**Biochemist:** The target is a bacterial PhoP family transcriptional regulator.

Target sequence: MSLSPTEFTLLRYFVINAGTVLSKPKILDHVWRYDFGGDVNVVESYVSYLRRKIDTGEKRLLHTLRGVGYVLREPR

Starting nanobody, numbered sequentially along the chain: EVQLVESGGGLVQPGGSLRLSCAASGSISSALLMAWYRQAPGKGRELVAGILSTGFKFYADSVKGRFTISRDNAKNTLYLQMNSLRPEDTAVYYCAFGVFNPALDPKVHYWGQGTLVTVSS

Here is the predicted structure of the unmutated complex.
Amino acid sequence: MSLSPTEFTLLRYFVINAGTVLSKPKILDHVWRYDFGGDVNVVESYVSYLRRKIDTGEKRLLHTLRGVGYVLREPR
Amino acid sequence: EVQLVESGGGLVQPGGSLRLSCAASGSISSALLMAWYRQAPGKGRELVAGILSTGFKFYADSVKGRFTISRDNAKNTLYLQMNSLRPEDTAVYYCAFGVFNPALDPKVHYWGQGTLVTVSS
């Protein structure tokens, strides 16, 4: 299973910041450049796409903290 | 503490193959990420390929279809099979081992010393 270029960039950003909660605006700015003009909803879409590829089993690595953002980490 | 030692680099002609190995002195089964990076002269390090703790493998576009990452937990070894090598693949290759464990306070990243791959006729 392969990642698109955008999904790869997104995963790389999560890996560099593993264990740190990343907000949607921070992810948008880092992955889509600060002057892209896009909506934070694109972040939700790509997190969903990435989750479907990397979290296919019972062990989940990509977690949503509602109202705050996302984090890549080992389950508790 | 984990120590990482890369091997398998060398001089190879374009179109050739090499298999890199990264031997770890500790268990690699608990790593959130095991990855290969490379650094060409005068450039920054770039992520080439990785394996998440779930076994999910991913690759940079520049190597997709040509490189295969794998691991052998019994041997505590990470591999990178490199096929169809090109001059632009010339770099020092580093393995990296990222651990995030709630029972340990700090995130820990370990790097090897690097192994040189030169692709030239």

Structural biologist: All structures and outcomes here are computed predictions, untested by experiment.

Biochemist: The first round is T54R, in CDR2, where the binder's Thr54 packs against the target's Lys59 and Leu61. What happens?

Structural biologist: The modelled interface deteriorates sharply. Arginine keeps both contacts, adding a hydrogen bond to the Lys59 backbone and a salt bridge to the target's Glu74. These contacts don't explain the loss, though its bulk may fit poorly.

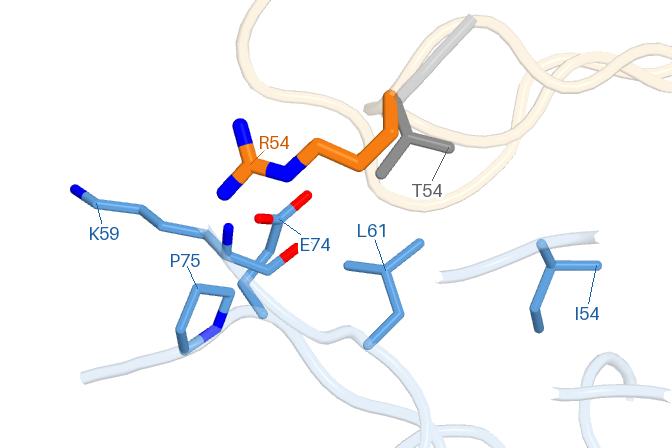
T54R near the target's Lys59, Leu61 and Glu74, with the old side chain gray, the new one orange and target residues blue. Here and below, any dashes link polar atoms that lie close in one sampled model; the text goes by what most predictions agree on, which may be fewer bonds.

Biochemist: And T54S+F56L? Phe56, also in CDR2, rests on the target's Met1, Leu3, Lys53 and Ile54.

Structural biologist: Again it deteriorates badly, and the binder cannot be placed reliably. Both side chains shrink, so lost hydrophobic packing is plausible, but either could be responsible.

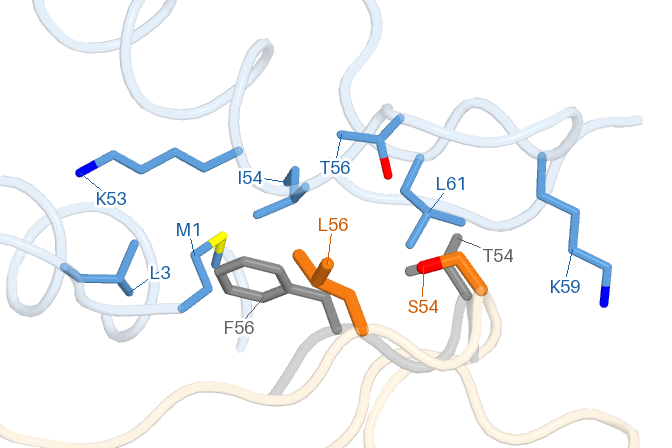
T54S+F56L with the target's Met1, Leu3, Lys53, Ile54, Lys59 and Leu61.

Biochemist: What about K57D+F100Y? Lys57 in CDR2 grazes the target's Met1, and Phe100 in CDR3 lies against its Gly19 and Arg73.

Structural biologist: The modelled interface holds level. Both replacements keep the old contacts, and position 57 is probably too peripheral for its charge to matter much.

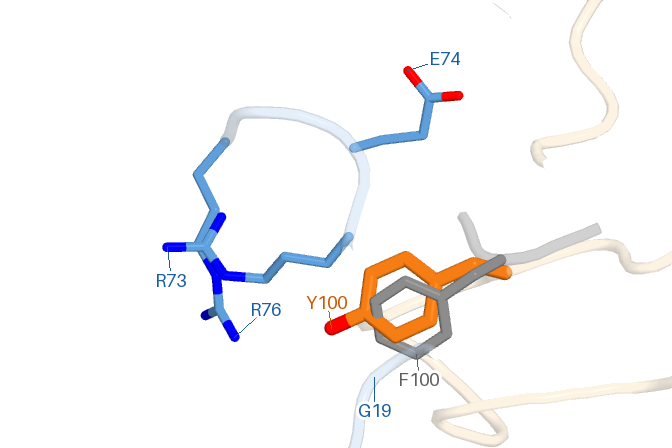
F100Y beside the target's Gly19 and Arg73.

Biochemist: Next is T54I+F58A. The binder's Phe58, in CDR2, covers the target's Leu3, Phe8 and Leu11.

Structural biologist: A large deterioration follows, with no dependable binding pose. Alanine probably leaves that hydrophobic patch uncovered, although the larger residue at 54 could also contribute.

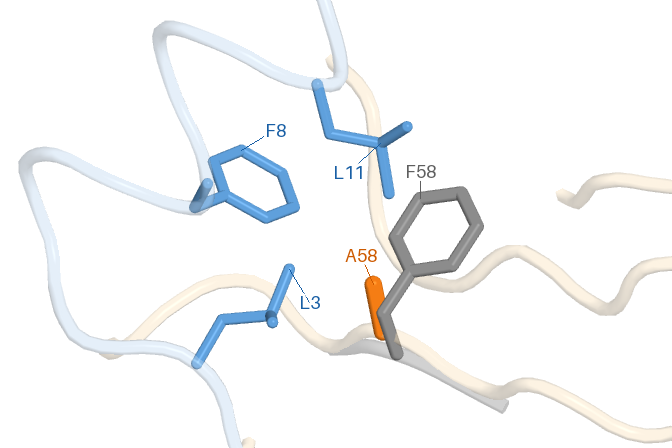
F58A laid onto the earlier design's pose, with the target's Leu3, Phe8 and Leu11.

Biochemist: S30D+F100L changes Phe100 and also Ser30, in CDR1, which only brushes the target's Glu74.

Structural biologist: Little changes overall. Asp30 stays marginal, while Leu100 keeps the target's Arg73 and trades Gly19 for Glu74. An aromatic ring seems dispensable at 100 here.

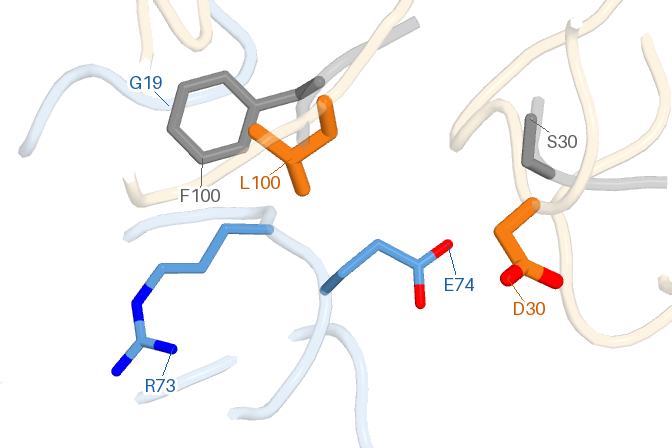
S30D+F100L with the target's Gly19, Arg73 and Glu74.

Biochemist: How does K107Y+H109D fare? Both are in CDR3, with Lys107 skimming the target's Asn17, Ala18 and Thr20, and His109 its Val15.

Structural biologist: It comes out about even. Tyr107 packs against the target's Ala18, Gly19 and Arg73 and hydrogen-bonds to the Glu74 backbone. However, Asp109 has no stable contact and the binder's Phe100 loses Arg73, so gains and losses may cancel.

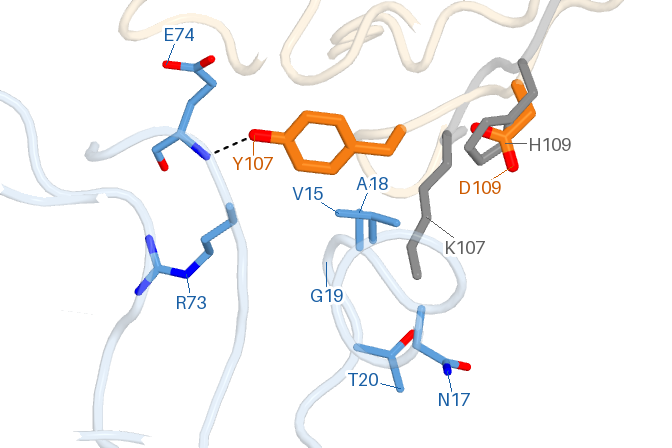
K107Y+H109D near the target's Val15, Ala18, Gly19, Arg73 and Glu74.

Biochemist: And F100I+K107Y, replacing the ring on the target's Gly19 and Arg73 along with that loosely touching lysine?

Structural biologist: The modelled interface improves, and this becomes the reference. Tyr107 meets the target's Ala18, while the binder's Ile100 and Leu32 both reach Glu74. Tyrosine may offer a better packing surface than flexible lysine, but neither change is isolated.

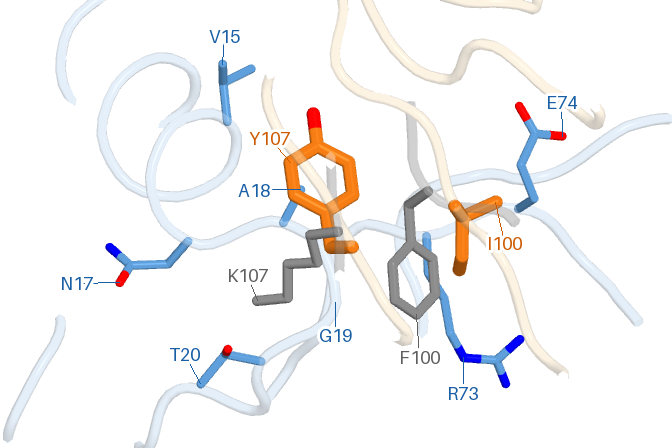
F100I+K107Y with the target's Ala18, Gly19, Arg73 and Glu74.

Biochemist: Now S30A+S53T. Ser30 has no lasting contact here, while Ser53 in CDR2 hydrogen-bonds to the target's Lys59 and Glu74.

Structural biologist: The interface deteriorates. Ala30 grazes Glu74. Thr53 keeps the Glu74 bond and packs on the target's Leu61, but both it and the binder's Thr54 lose Lys59. The added methyl may disturb the loop's fit.

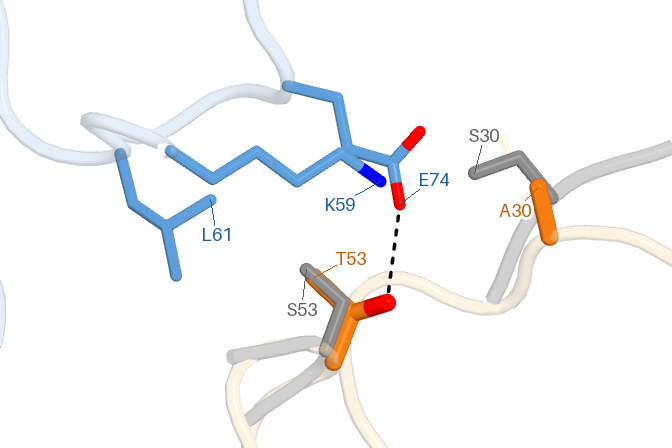
S30A+S53T beside the target's Lys59, Leu61 and Glu74.

Biochemist: What does A31L do? Ala31, in CDR1, hardly touches the target's Glu74.

Structural biologist: It makes no real difference. Leucine is just as peripheral, apparently finding nothing to pack against.

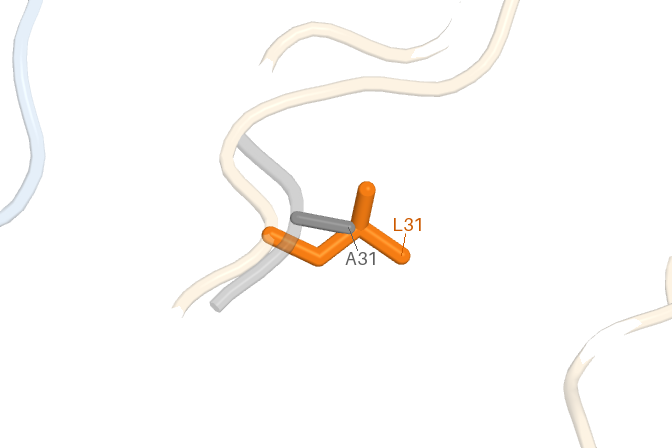
A31L, with no target residue close enough to be drawn.

Biochemist: Then A31L+I100Y, which also replaces the isoleucine resting on the target's Glu74?

Structural biologist: This time the modelled interface improves, and both changes enter the reference. Tyr100 hydrogen-bonds to the target's Arg76, although the binder's Leu32 loses Glu74. Since A31L alone is neutral, tyrosine is the likely contributor. It brought no gain alongside K57D earlier, so its surroundings seem to matter.

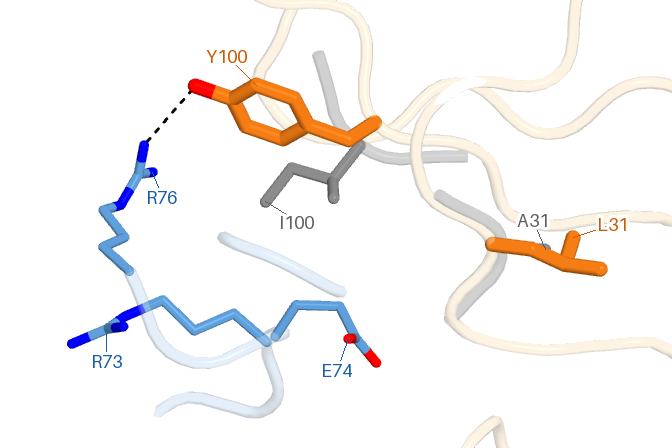
A31L+I100Y with the target's Arg73, Glu74 and Arg76.

Biochemist: S53I+T54A alters the serine bonded to the target's Lys59 and Glu74, and the threonine against its Lys59 and Leu61.

Structural biologist: The result is a deterioration. Ile53 packs against Leu61 but has no hydroxyl for those bonds, and Ala54 scarcely reaches Leu61. Added hydrophobicity at 53 apparently cannot offset these losses.

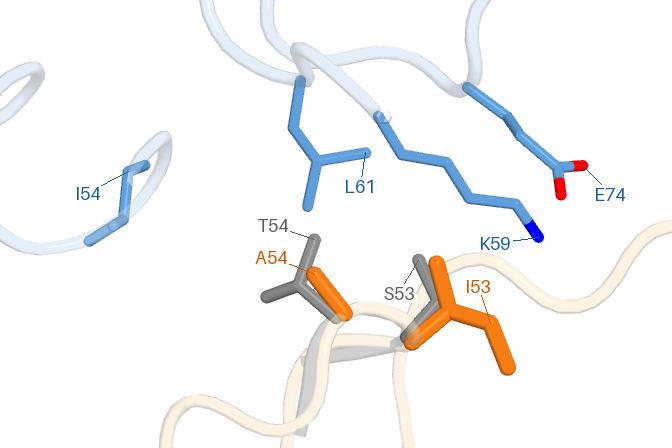
S53I+T54A near the target's Lys59, Leu61 and Glu74.

Biochemist: What about H109D alone? In the reference, His109 hydrogen-bonds to the backbone of the target's Val15.

Structural biologist: The modelled interface deteriorates steeply. Asp109 makes no lasting contact, and the binder's Phe56 picking up Met1 doesn't compensate. Histidine can donate a hydrogen bond to a backbone carbonyl, which aspartate cannot. That may also explain why K107Y+H109D brought no gain.

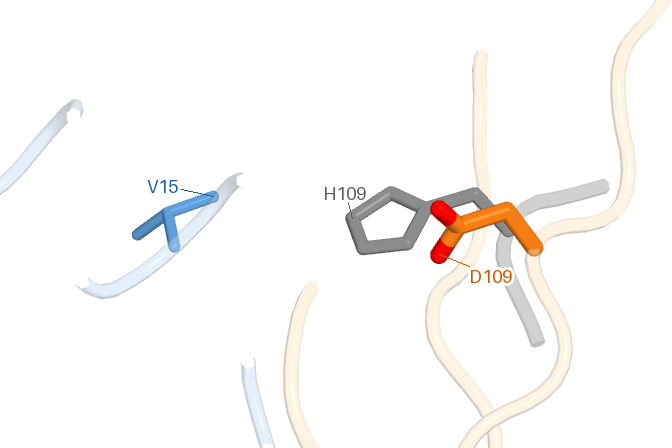
H109D beside the target's Val15.

Biochemist: Next, L32K+T54S. Leu32 in CDR1 sits against the target's Leu61, Leu72 and Arg73, and Thr54 against its Lys59 and Leu61.

Structural biologist: It deteriorates severely. Lys32 shifts to the target's Glu74 and Arg76, bonding to the Pro75 backbone. Ser54 makes only glancing contacts, and the binder's Phe58 trades Leu3 for Val15. Abandoning the two target leucines is probably costly, though T54S may share the blame.

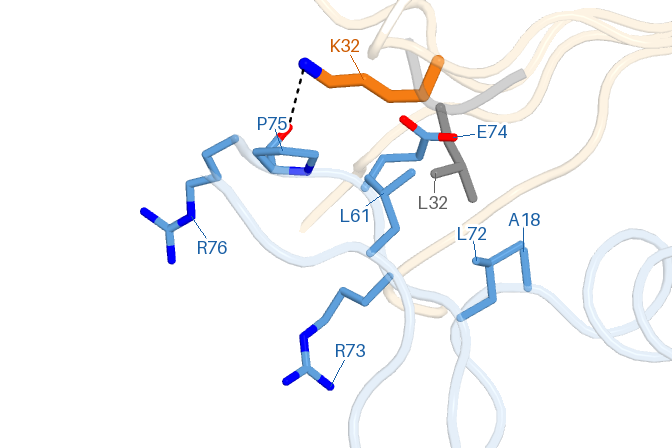
L32K with the target's Leu61, Leu72, Arg73, Glu74, Pro75 and Arg76.

Biochemist: And Y100F+Y107E? Tyr100 bonds to the target's Arg76, while Tyr107 now spans its Ala18, Gly19, Arg73 and Glu74, bonding to the Glu74 backbone.

Structural biologist: The interface deteriorates. Phe100 packs on Glu74 without the Arg76 bond, and Glu107 merely brushes Ala18 and Gly19. The binder's Leu32 gains Glu74, but Phe58 loses Leu3. Either tyrosine's loss could account for the decline.

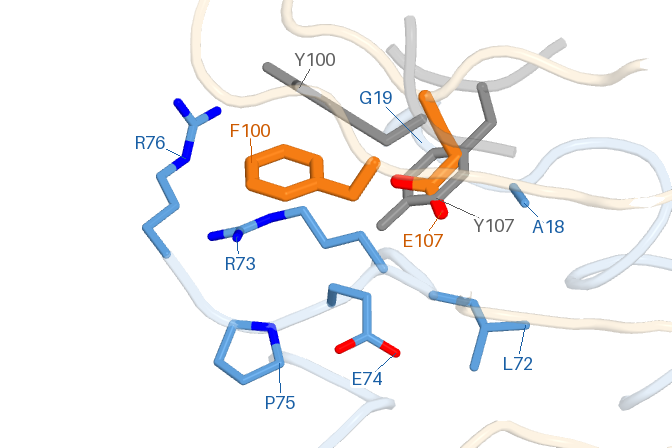
Y100F+Y107E near the target's Ala18, Gly19, Arg73, Glu74 and Arg76.

Biochemist: L52D+F58V is in CDR2. Leu52 contacts the target's Ile54 and Leu61, and Phe58 its Leu3, Phe8 and Leu11.

Structural biologist: The deterioration is large, and the binder's placement becomes uncertain. Burying a charge among hydrophobic residues and shrinking the side chain at 58 could each be damaging.

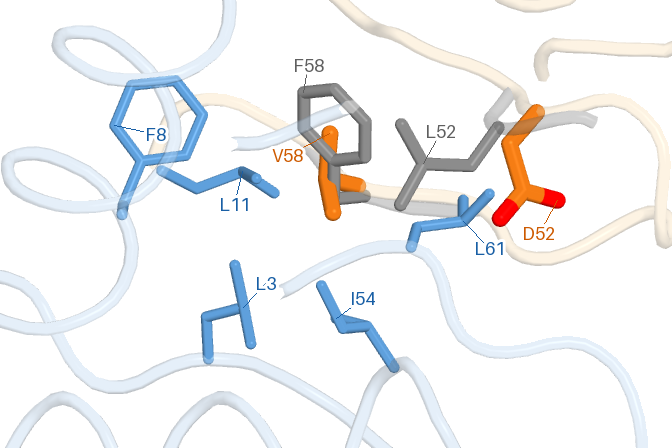
L52D+F58V laid onto the earlier design's pose, with the target's Leu3, Phe8, Leu11, Ile54 and Leu61.

Biochemist: What happens with G98V? Gly98, in CDR3, has no consistent contact with the target.

Structural biologist: The modelled interface improves, so Val98 joins the reference. It only grazes the target's Ala18, but the binder's His109 now packs against Ile16. Valine may act indirectly, by restricting the loop's flexibility.

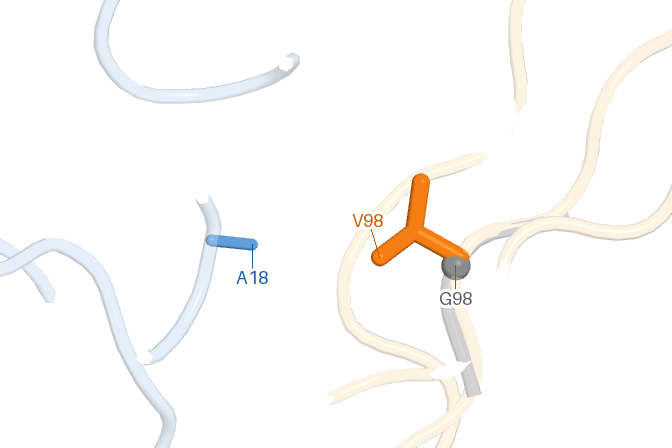
G98V beside the target's Ala18.

Biochemist: How about S30K+L31R, at two CDR1 positions that lightly touch the target's Glu74?

Structural biologist: Things stay about the same. Lys30 and the binder's Tyr107 gain packing on Glu74, while Arg31 remains marginal. No salt bridge appears, and these exposed charges seem to add little.

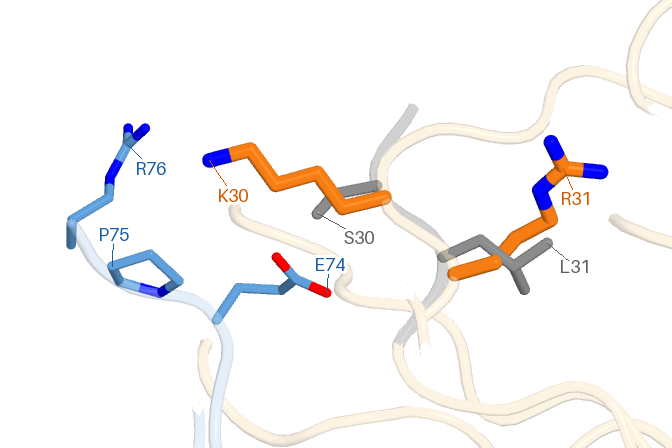
S30K+L31R near the target's Glu74, Pro75 and Arg76.

Biochemist: And S53N? In this reference, Ser53 hydrogen-bonds to the target's Glu74.

Structural biologist: The modelled interface is essentially unchanged. Asparagine preserves that bond, and the binder's Ser30 adds another to Glu74. A small polar residue without threonine's branching seems acceptable here.

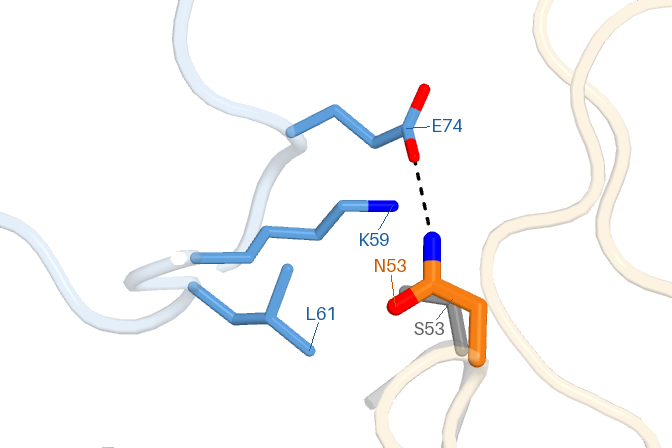
S53N with the target's Lys59, Leu61 and Glu74.

Biochemist: What of L33A+D105G? Leu33 in CDR1 packs against the target's Val15, and Asp105 in CDR3 has no stable contact.

Structural biologist: The interface improves, and both changes are kept. Ala33 barely reaches Val15 and Gly105 makes no steady contact, but the binder's Leu32, Leu52 and Pro106 gain the target's Ala18, Leu11 and Gly19, respectively. Less bulk or a freer loop may let these neighbours settle closer, but the two effects cannot be separated.

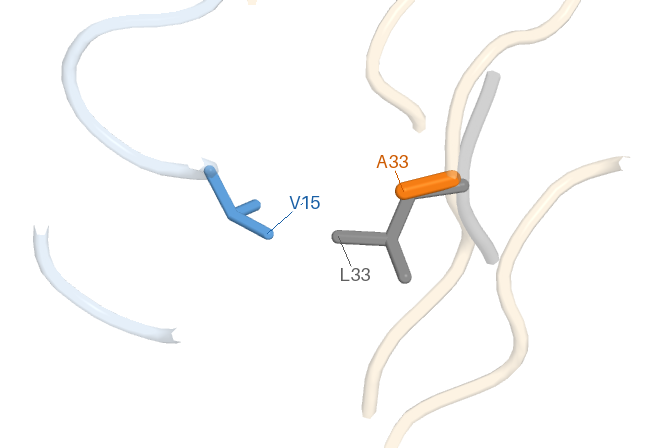
L33A beside the target's Val15.

Biochemist: Which design is best overall?

Structural biologist: That one, carrying A31L+L33A+G98V+F100Y+D105G+K107Y. Its modelled interface is confidently predicted and greatly improved over the start.

Final sequence: EVQLVESGGGLVQPGGSLRLSCAASGSISSLLAMAWYRQAPGKGRELVAGILSTGFKFYADSVKGRFTISRDNAKNTLYLQMNSLRPEDTAVYYCAFVVYNPALGPYVHYWGQGTLVTVSS

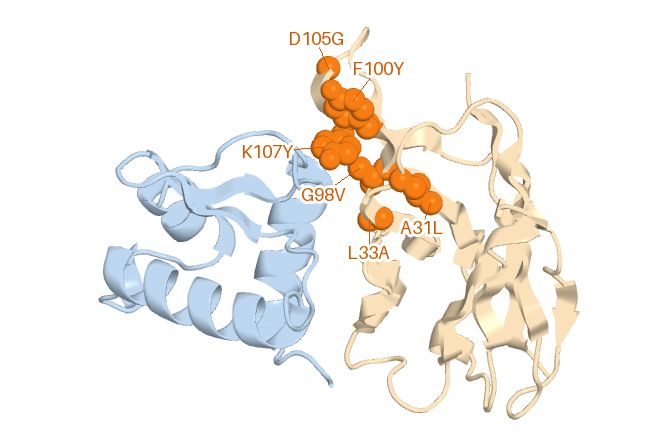
The final complex, with the target pale blue, the binder pale orange and side chains that differ from the start as orange spheres.

Biochemist: So what does this target want from a binder?

Structural biologist: The predictions favor a hydrophobic core of binder residues Leu32, Leu52, Phe56 and Phe58, covering the target's Leu3, Phe8, Leu11, Ile54, Leu61 and Leu72. The binder's framework extends it, with Leu47 and Ala60 on Phe8 and Lys64 bonding to the Leu3 backbone, though those three are never varied.

Beside the core, they favor serine or asparagine at binder position 53 to bond with the target's Glu74, and threonine at 54. In CDR3, they favor Tyr107 across the target's Ala18, Gly19 and Arg73, and His109 bonding to the backbone of its Val15 and Ile16. Val98, probably Tyr100, and the pairing of Ala33 with Gly105 also help, despite few direct contacts in the final model. Binder positions 30, 31 and 57 appear tolerant.

They argue against charged or smaller residues in the core, arginine at 54, aspartate at 109 and probably branching at 53, though the evidence for the core and for 53 comes only from paired changes.